Student: The target is a head-tail joining protein from Nitratidesulfovibrio, possibly one domain of it: MNLRDRVRADSARIFASPFAVPVAFIPCDGPAISVRGIWREGEQLVDAGDYLQVSSAAISLTVRRADLGHRLPVIGEDRVEFEGAAYTVADVQPKHPDLWEIRLHRRQA

The starting binder is a nanobody, numbered sequentially along its chain: QVQLVESGGGLVQAGGSLRLACIASGRTSSIIPIAWFRQAPGKEREFVAAIMWNNRRTYYGESVKGRFTISRDNAKNTVYLQMNRLKPEDTAVYFCAALVDLLDSPSDEPFEWFWGQGTQVTVSS

Computed backbone of the complex, before any changes:
Amino acid sequence: MNLRDRVRADSARIFASPFAVPVAFIPCDGPAISVRGIWREGEQLVDAGDYLQVSSAAISLTVRRADLGHRLPVIGEDRVEFEGAAYTVADVQPKHPDLWEIRLHRRQA
Amino acid sequence: QVQLVESGGGLVQAGGSLRLACIASGRTSSIIPIAWFRQAPGKEREFVAAIMWNNRRTYYGESVKGRFTISRDNAKNTVYLQMNRLKPEDTAVYFCAALVDLLDSPSDEPFEWFWGQGTQVTVSS
């Protein structure tokens, strides 16, 4: 009963939880910002004539817009560092008004 | 949608072991972690353990650290909770839960917990 009374997850609690990871978000025009985000790695599914095909690791980072001062991440310019690796912002999807879903490409060393 | 089915609960003497399983189905690629929670009669729900879906990092509640181990089988969408050195205070209904990213679906909520039905664990003294 009370274990099933809430299926919705509070975003503030999720971003404070261990399930959100600390990253450095590096704007092209300002100092790095330490934020917590939801990091997902998955295989990108591409349409190859009705077959599911893995082409590359799809990397996304979801952060609260407020944690970036409501600044829109700049594609191709802003960077992210996580666990010793560097990434460039490849896309930003504003699917939720309070969040940025950021697609990342791993940078070459 | 994600659906979860638990199994493996039962009655065991103190000091014994049980292994719980949580089988996930549906849109499992949207899972962030799978977690176990427990609730004893008259008590609030308590976090037990979690495993991140994509990188296998694990997290434990303080009361179970060192005694319980959470793991995932890649070939199956199954998460296990190995419970060793069980104590009477571990008696509870254990729930498997998945935190799911809903940003790719028509939903007002960006994240949602999906819960299993629960499985009873009873540890006799």

Where does it sit?

Tutor: Its CDR loops cover a hydrophobic patch formed by the target's Ile14, Phe15, Phe19 and Ile38, with charged contacts at target Arg40, Glu83 and Lys95. All structures and binding outcomes here are computed, with no experiment behind them.

Student: The binder's Phe111, in CDR3, touches target Ile14, Phe15, Ile38 and Leu99, and its backbone hydrogen-bonds to target Ala9. Does predicted binding drop with Phe111Tyr?

Tutor: No, it holds steady. Tyrosine loses Ala9 and Leu99 but keeps the other contacts, which probably suffice. Phe111 stays.

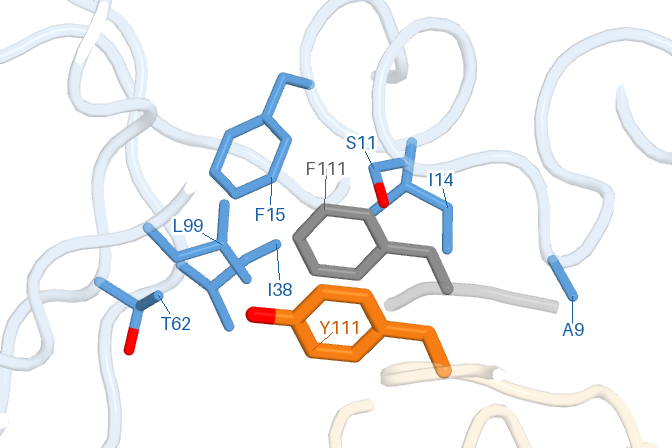
Phe111Tyr near target Ile14, Phe15 and Ile38, with the old side chain gray, the new orange and the target's residues blue. Here and below, any dashes link polar atoms that lie close in one sampled model; a bond that most other predictions lack is treated as absent in the text.

Student: Ser29 in CDR1 makes a backbone hydrogen bond to target Arg40, and Asp104 in CDR3 pairs with target Lys95. How does Ser29Ala/Asp104Glu affect the bound state?

Tutor: The modelled complex is destabilised, so both edits are dropped. Ala29 only grazes Arg40, while Glu104 keeps the salt bridge and, like aspartate, lies near the target's negative Glu101. The lost hydrogen bond may matter, but neither edit is isolated.

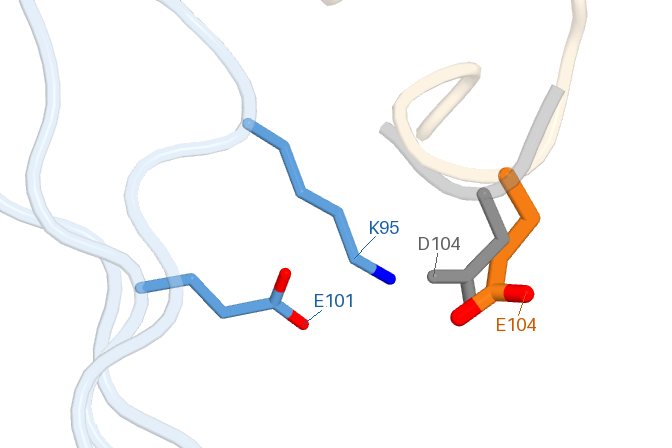
Asp104Glu with target Lys95 and Glu101.

Student: Met52 in CDR2 rests against target Phe19. How does binding shift, if at all, with Met52Phe?

Tutor: It is predicted to fall sharply, and no reliable bound arrangement emerges. Perhaps a rigid ring cannot fit where flexible methionine does. Met52 stays.

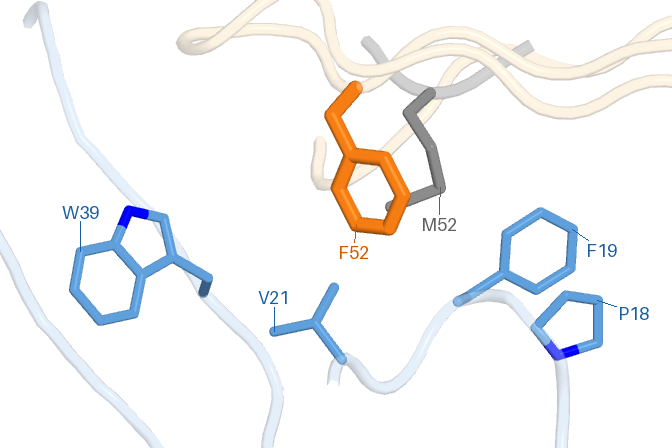
Met52Phe with target Pro18, Phe19, Val21 and Trp39.

Student: Asn55 in CDR2 has no consistent target contact. Judge Asn55Ile: does binding drop?

Tutor: No, predicted binding climbs. Isoleucine lies against target Trp39 and Phe82, whose aromatic rings likely suit a hydrocarbon side chain better than a polar amide. This becomes the working design.

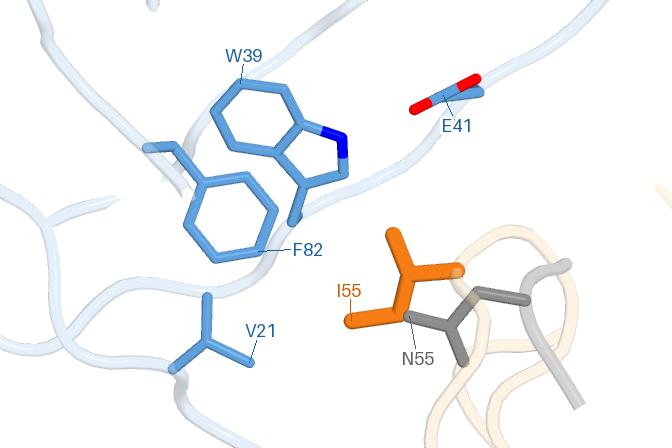
Asn55Ile with target Trp39 and Phe82.

Student: Ser30 in CDR1 just brushes target Arg40. What does Ser30Gln do to the bound state?

Tutor: Its computed stability is essentially unaltered. Glutamine hydrogen-bonds to Arg40, but that may merely replace bonds to water. Ser30 stays.

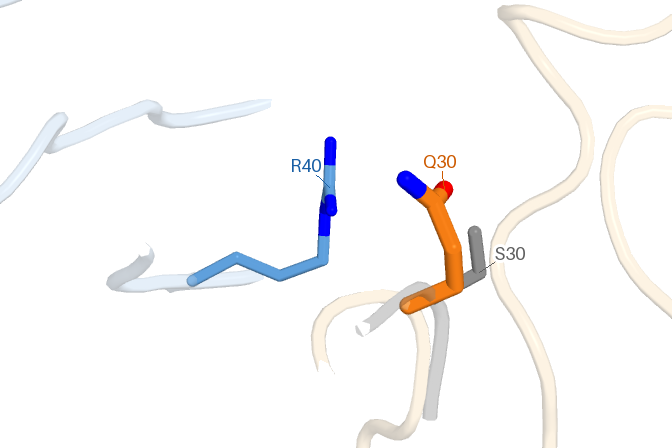
Ser30Gln with target Arg40.

Student: Back to Ser29 and its backbone bond to target Arg40. Does Ser29Asp shift binding?

Tutor: Not appreciably, in the prediction. The bond survives, plausibly because it uses the main chain, and the new negative charge forms no salt bridge. Ser29 stays.

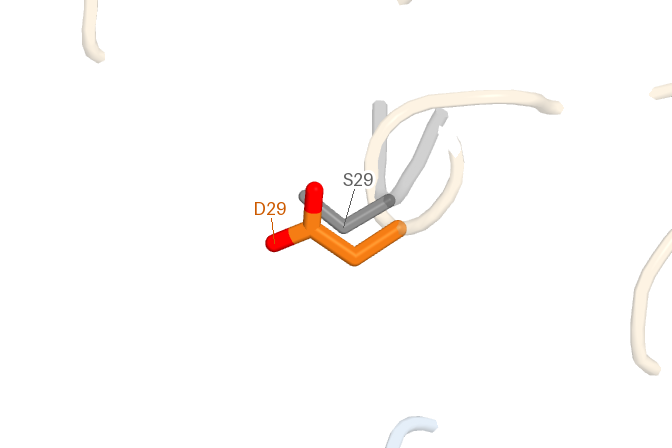
Ser29Asp, with no target residue close enough to draw.

Student: Arg57 in CDR2 forms a salt bridge with target Glu83. Does binding drop with Arg57Tyr?

Tutor: No, it is expected to hold steady. Tyrosine hydrogen-bonds to Glu83 and leans on both it and target Val21, apparently compensating for the lost charge pair. Some CDR3 contacts also change. Arg57 stays.

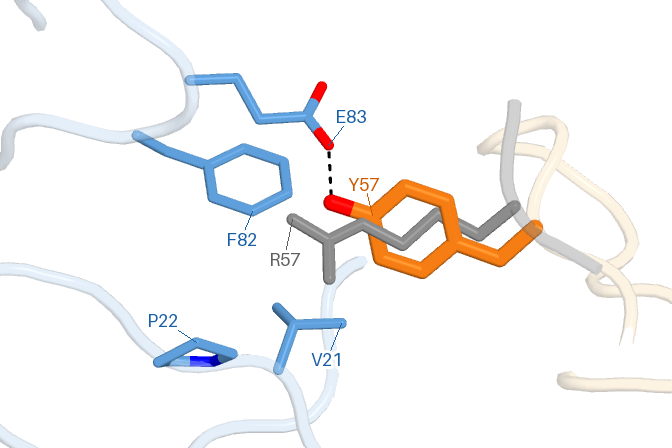
Arg57Tyr with target Val21 and Glu83.

Student: Asn54 in CDR2 touches target Glu41 and hydrogen-bonds to its backbone. How would you characterise the effect of Asn54Ser?

Tutor: The modelled bound state is stabilised. Serine keeps both interactions and also nestles against target Arg40, so a smaller polar side chain may fit this strand more closely. The working design now carries Asn54Ser/Asn55Ile.

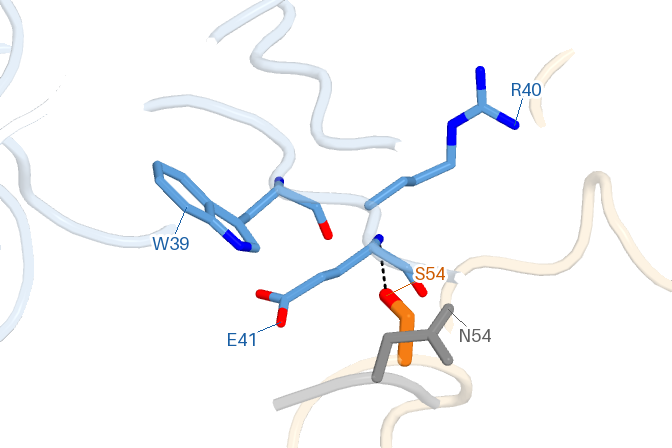
Asn54Ser with target Arg40 and Glu41.

Student: In CDR1, Ile32 contacts target Ile38, and Pro33 contacts target Phe19. Which way, if any, does binding move with Ile32Met/Pro33Phe?

Tutor: Steeply downward, by prediction. Both residues keep their partners and new contacts appear elsewhere, so the contacts don't explain it. Crowding or losing proline's rigidity could, but neither edit can be singled out. Both are discarded.

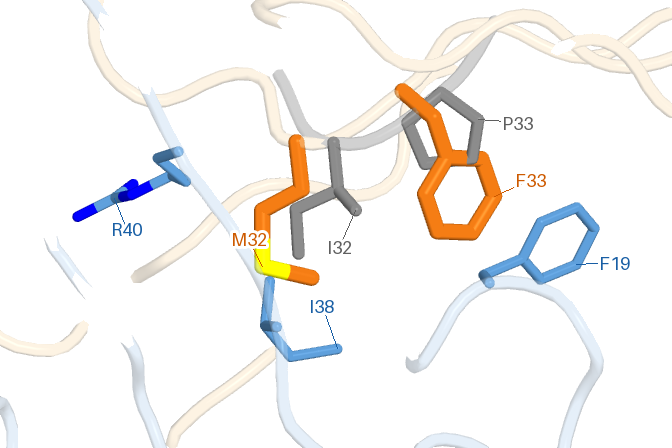
Ile32Met/Pro33Phe with target Phe19 and Ile38.

Student: Ala50 in CDR2 also touches target Phe19. Judge Ala50Pro: does binding drop?

Tutor: Yes, predicted binding drops heavily. Proline still touches Phe19, but the binder's Tyr59 loses its contact with that ring. Proline restricts the backbone and lacks an amide hydrogen, so it may distort the strand supporting this surface. Ala50 stays.

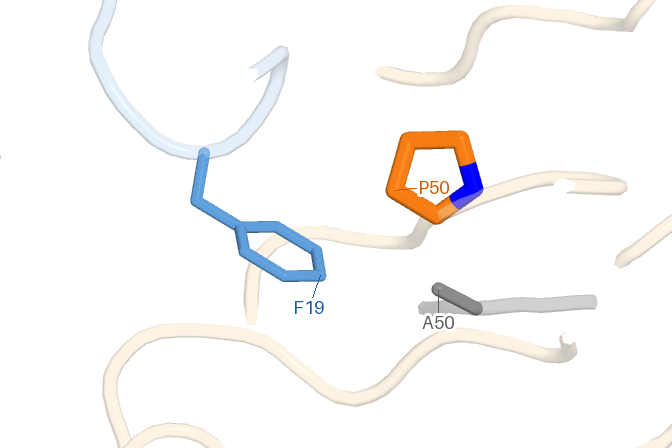
Ala50Pro with target Phe19.

Student: Take Ile32 again, against target Ile38. What is the impact of Ile32Val alone?

Tutor: The computed bound state is about as stable. Valine, similarly branched but smaller, still reaches Ile38, which seems enough despite some lost CDR3 contacts. Ile32 stays.

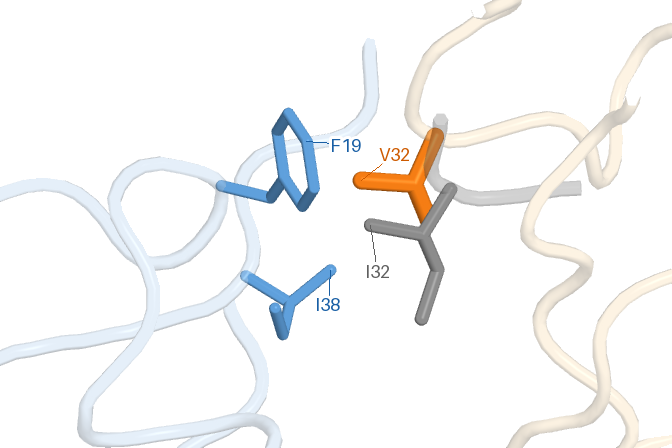
Ile32Val with target Phe19 and Ile38.

Student: Ser107 in CDR3 makes no lasting target contact. Does binding shift with Ser107Phe?

Tutor: The prediction hardly moves. Phenylalanine finds no regular partner either, so its ring presumably adds nothing. CDR3 loses contacts with target Arg6, Val7 and Arg8, at no evident cost. Ser107 stays.

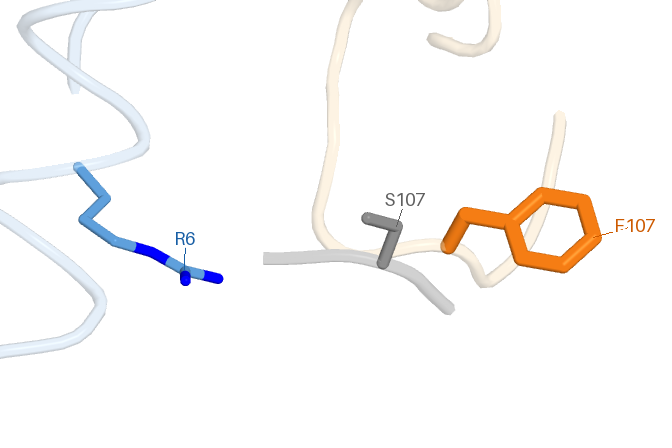
Ser107Phe with target Arg6.

Student: Neither Ile34 in CDR1 nor Pro106 in CDR3 consistently touches the target. Does binding drop with Ile34Val/Pro106Asp?

Tutor: No, it is predicted to climb. Neither new residue makes a steady contact, so the interface offers no direct explanation. An effect on loop shape is possible, and the credit cannot be divided. Both edits join the working design.

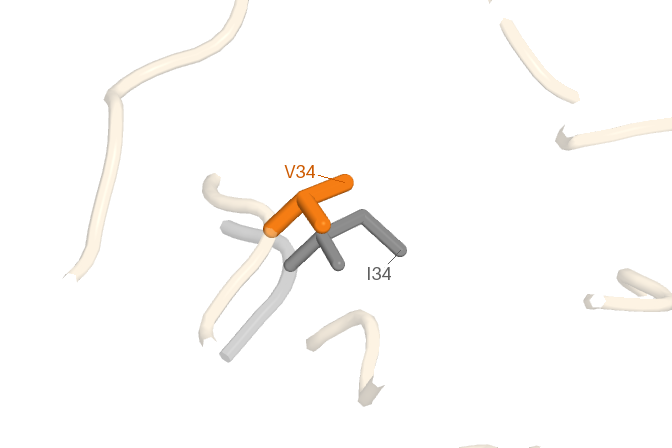
Ile34Val, with no target residue near enough to draw.

Student: Ser30 still only skims target Arg40. How does Ser30Tyr affect the bound state?

Tutor: It is much the same in the model. Tyrosine lies against Arg40, but as with glutamine, added contact brings no clear gain, suggesting a tolerant position at the rim. Ser30 stays.

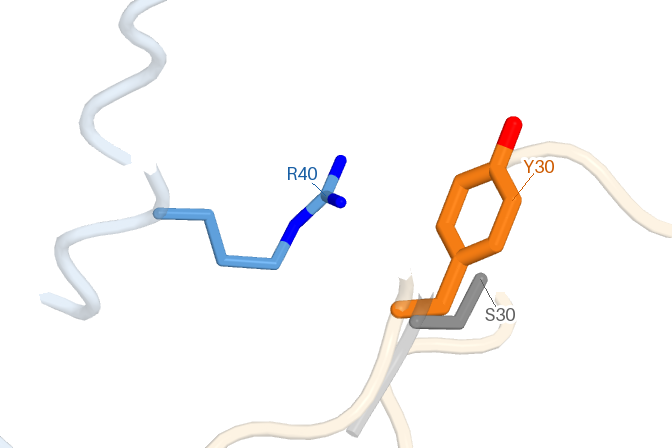
Ser30Tyr with target Arg40.

Student: Ile32 meets target Ile38, while the binder's Asp101, in CDR3, pairs with target Arg40 near target Glu101. Can you tell me how binding shifts, if at all, with Ile32Val/Asp101Arg?

Tutor: Predicted binding shifts downward. Val32 touches Ile38 and Arg40. Arg101 gains a salt bridge to Glu101 but puts positive charge beside Arg40, and the binder's Ser29 loses its bond there. Since Ile32Val alone was neutral in an earlier working design, the charge reversal is the likelier cause. Neither edit is kept.

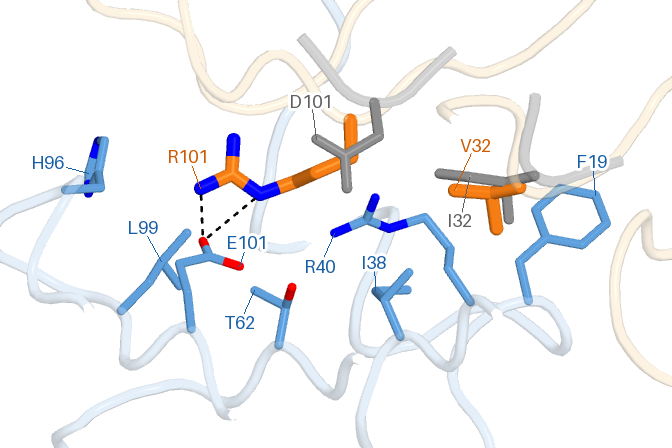
Ile32Val/Asp101Arg with target Ile38, Arg40 and Glu101.

Student: The binder's Leu99, in CDR3, sits against target Ile14. Judge Leu99Phe: does binding drop?

Tutor: Yes, the prediction is weaker. Phenylalanine still touches Ile14, so the contacts alone give no reason; the larger, flat ring may fit less well. Leucine stays.

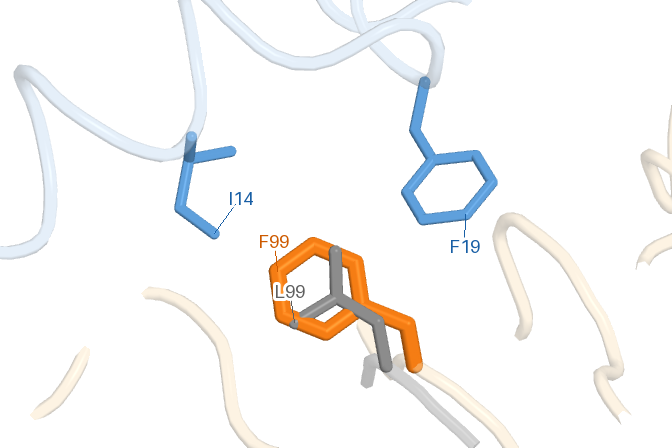
Leu99Phe with target Ile14 and Phe19.

Student: Which design is best overall?

Tutor: The one carrying Ile34Val/Asn54Ser/Asn55Ile/Pro106Asp, predicted to bind far better than the start, with a confidently modelled interface: QVQLVESGGGLVQAGGSLRLACIASGRTSSIIPVAWFRQAPGKEREFVAAIMWSIRRTYYGESVKGRFTISRDNAKNTVYLQMNRLKPEDTAVYFCAALVDLLDSDSDEPFEWFWGQGTQVTVSS

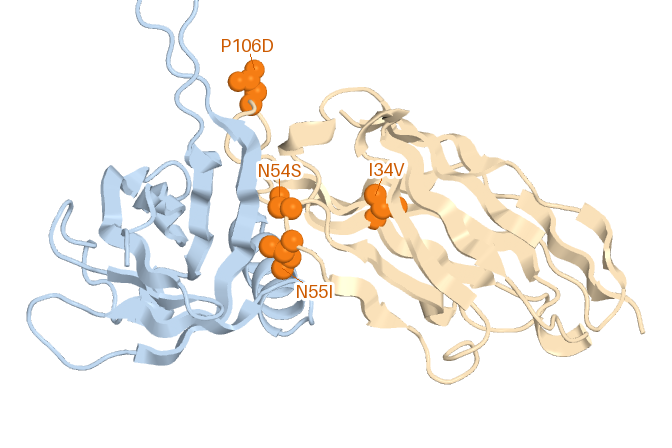
The final complex, with the target pale blue, the binder pale orange and side chains that differ from the start as orange spheres.

Student: What does this target want from a binder?

Tutor: The predictions favor a close-fitting hydrophobic centre. The binder's Pro33, Ala50, Met52, Tyr59 and Trp113 surround target Phe19, its Leu99 meets target Ile14, and a small branched residue at 32 meets target Ile38. An aromatic at binder position 111 covers target Ile14, Phe15 and Ile38.

In CDR2, they favor small, polar serine at 54 against target Arg40 and Glu41, and hydrophobic isoleucine at 55 against target Trp39 and Phe82. Either arginine or tyrosine at 57 suits target Glu83. The binder's aspartates at 101 and 104 pair with target Arg40 and Lys95, and Val34 with Asp106 helps as a pair, for unclear reasons.

The predictions argue against phenylalanine at binder position 52 or 99, proline at 50, enlarging 32 and 33 together, combining Ala29 with Glu104, and probably positive charge at 101. Larger side chains at 30 or 107 bring no predicted benefit.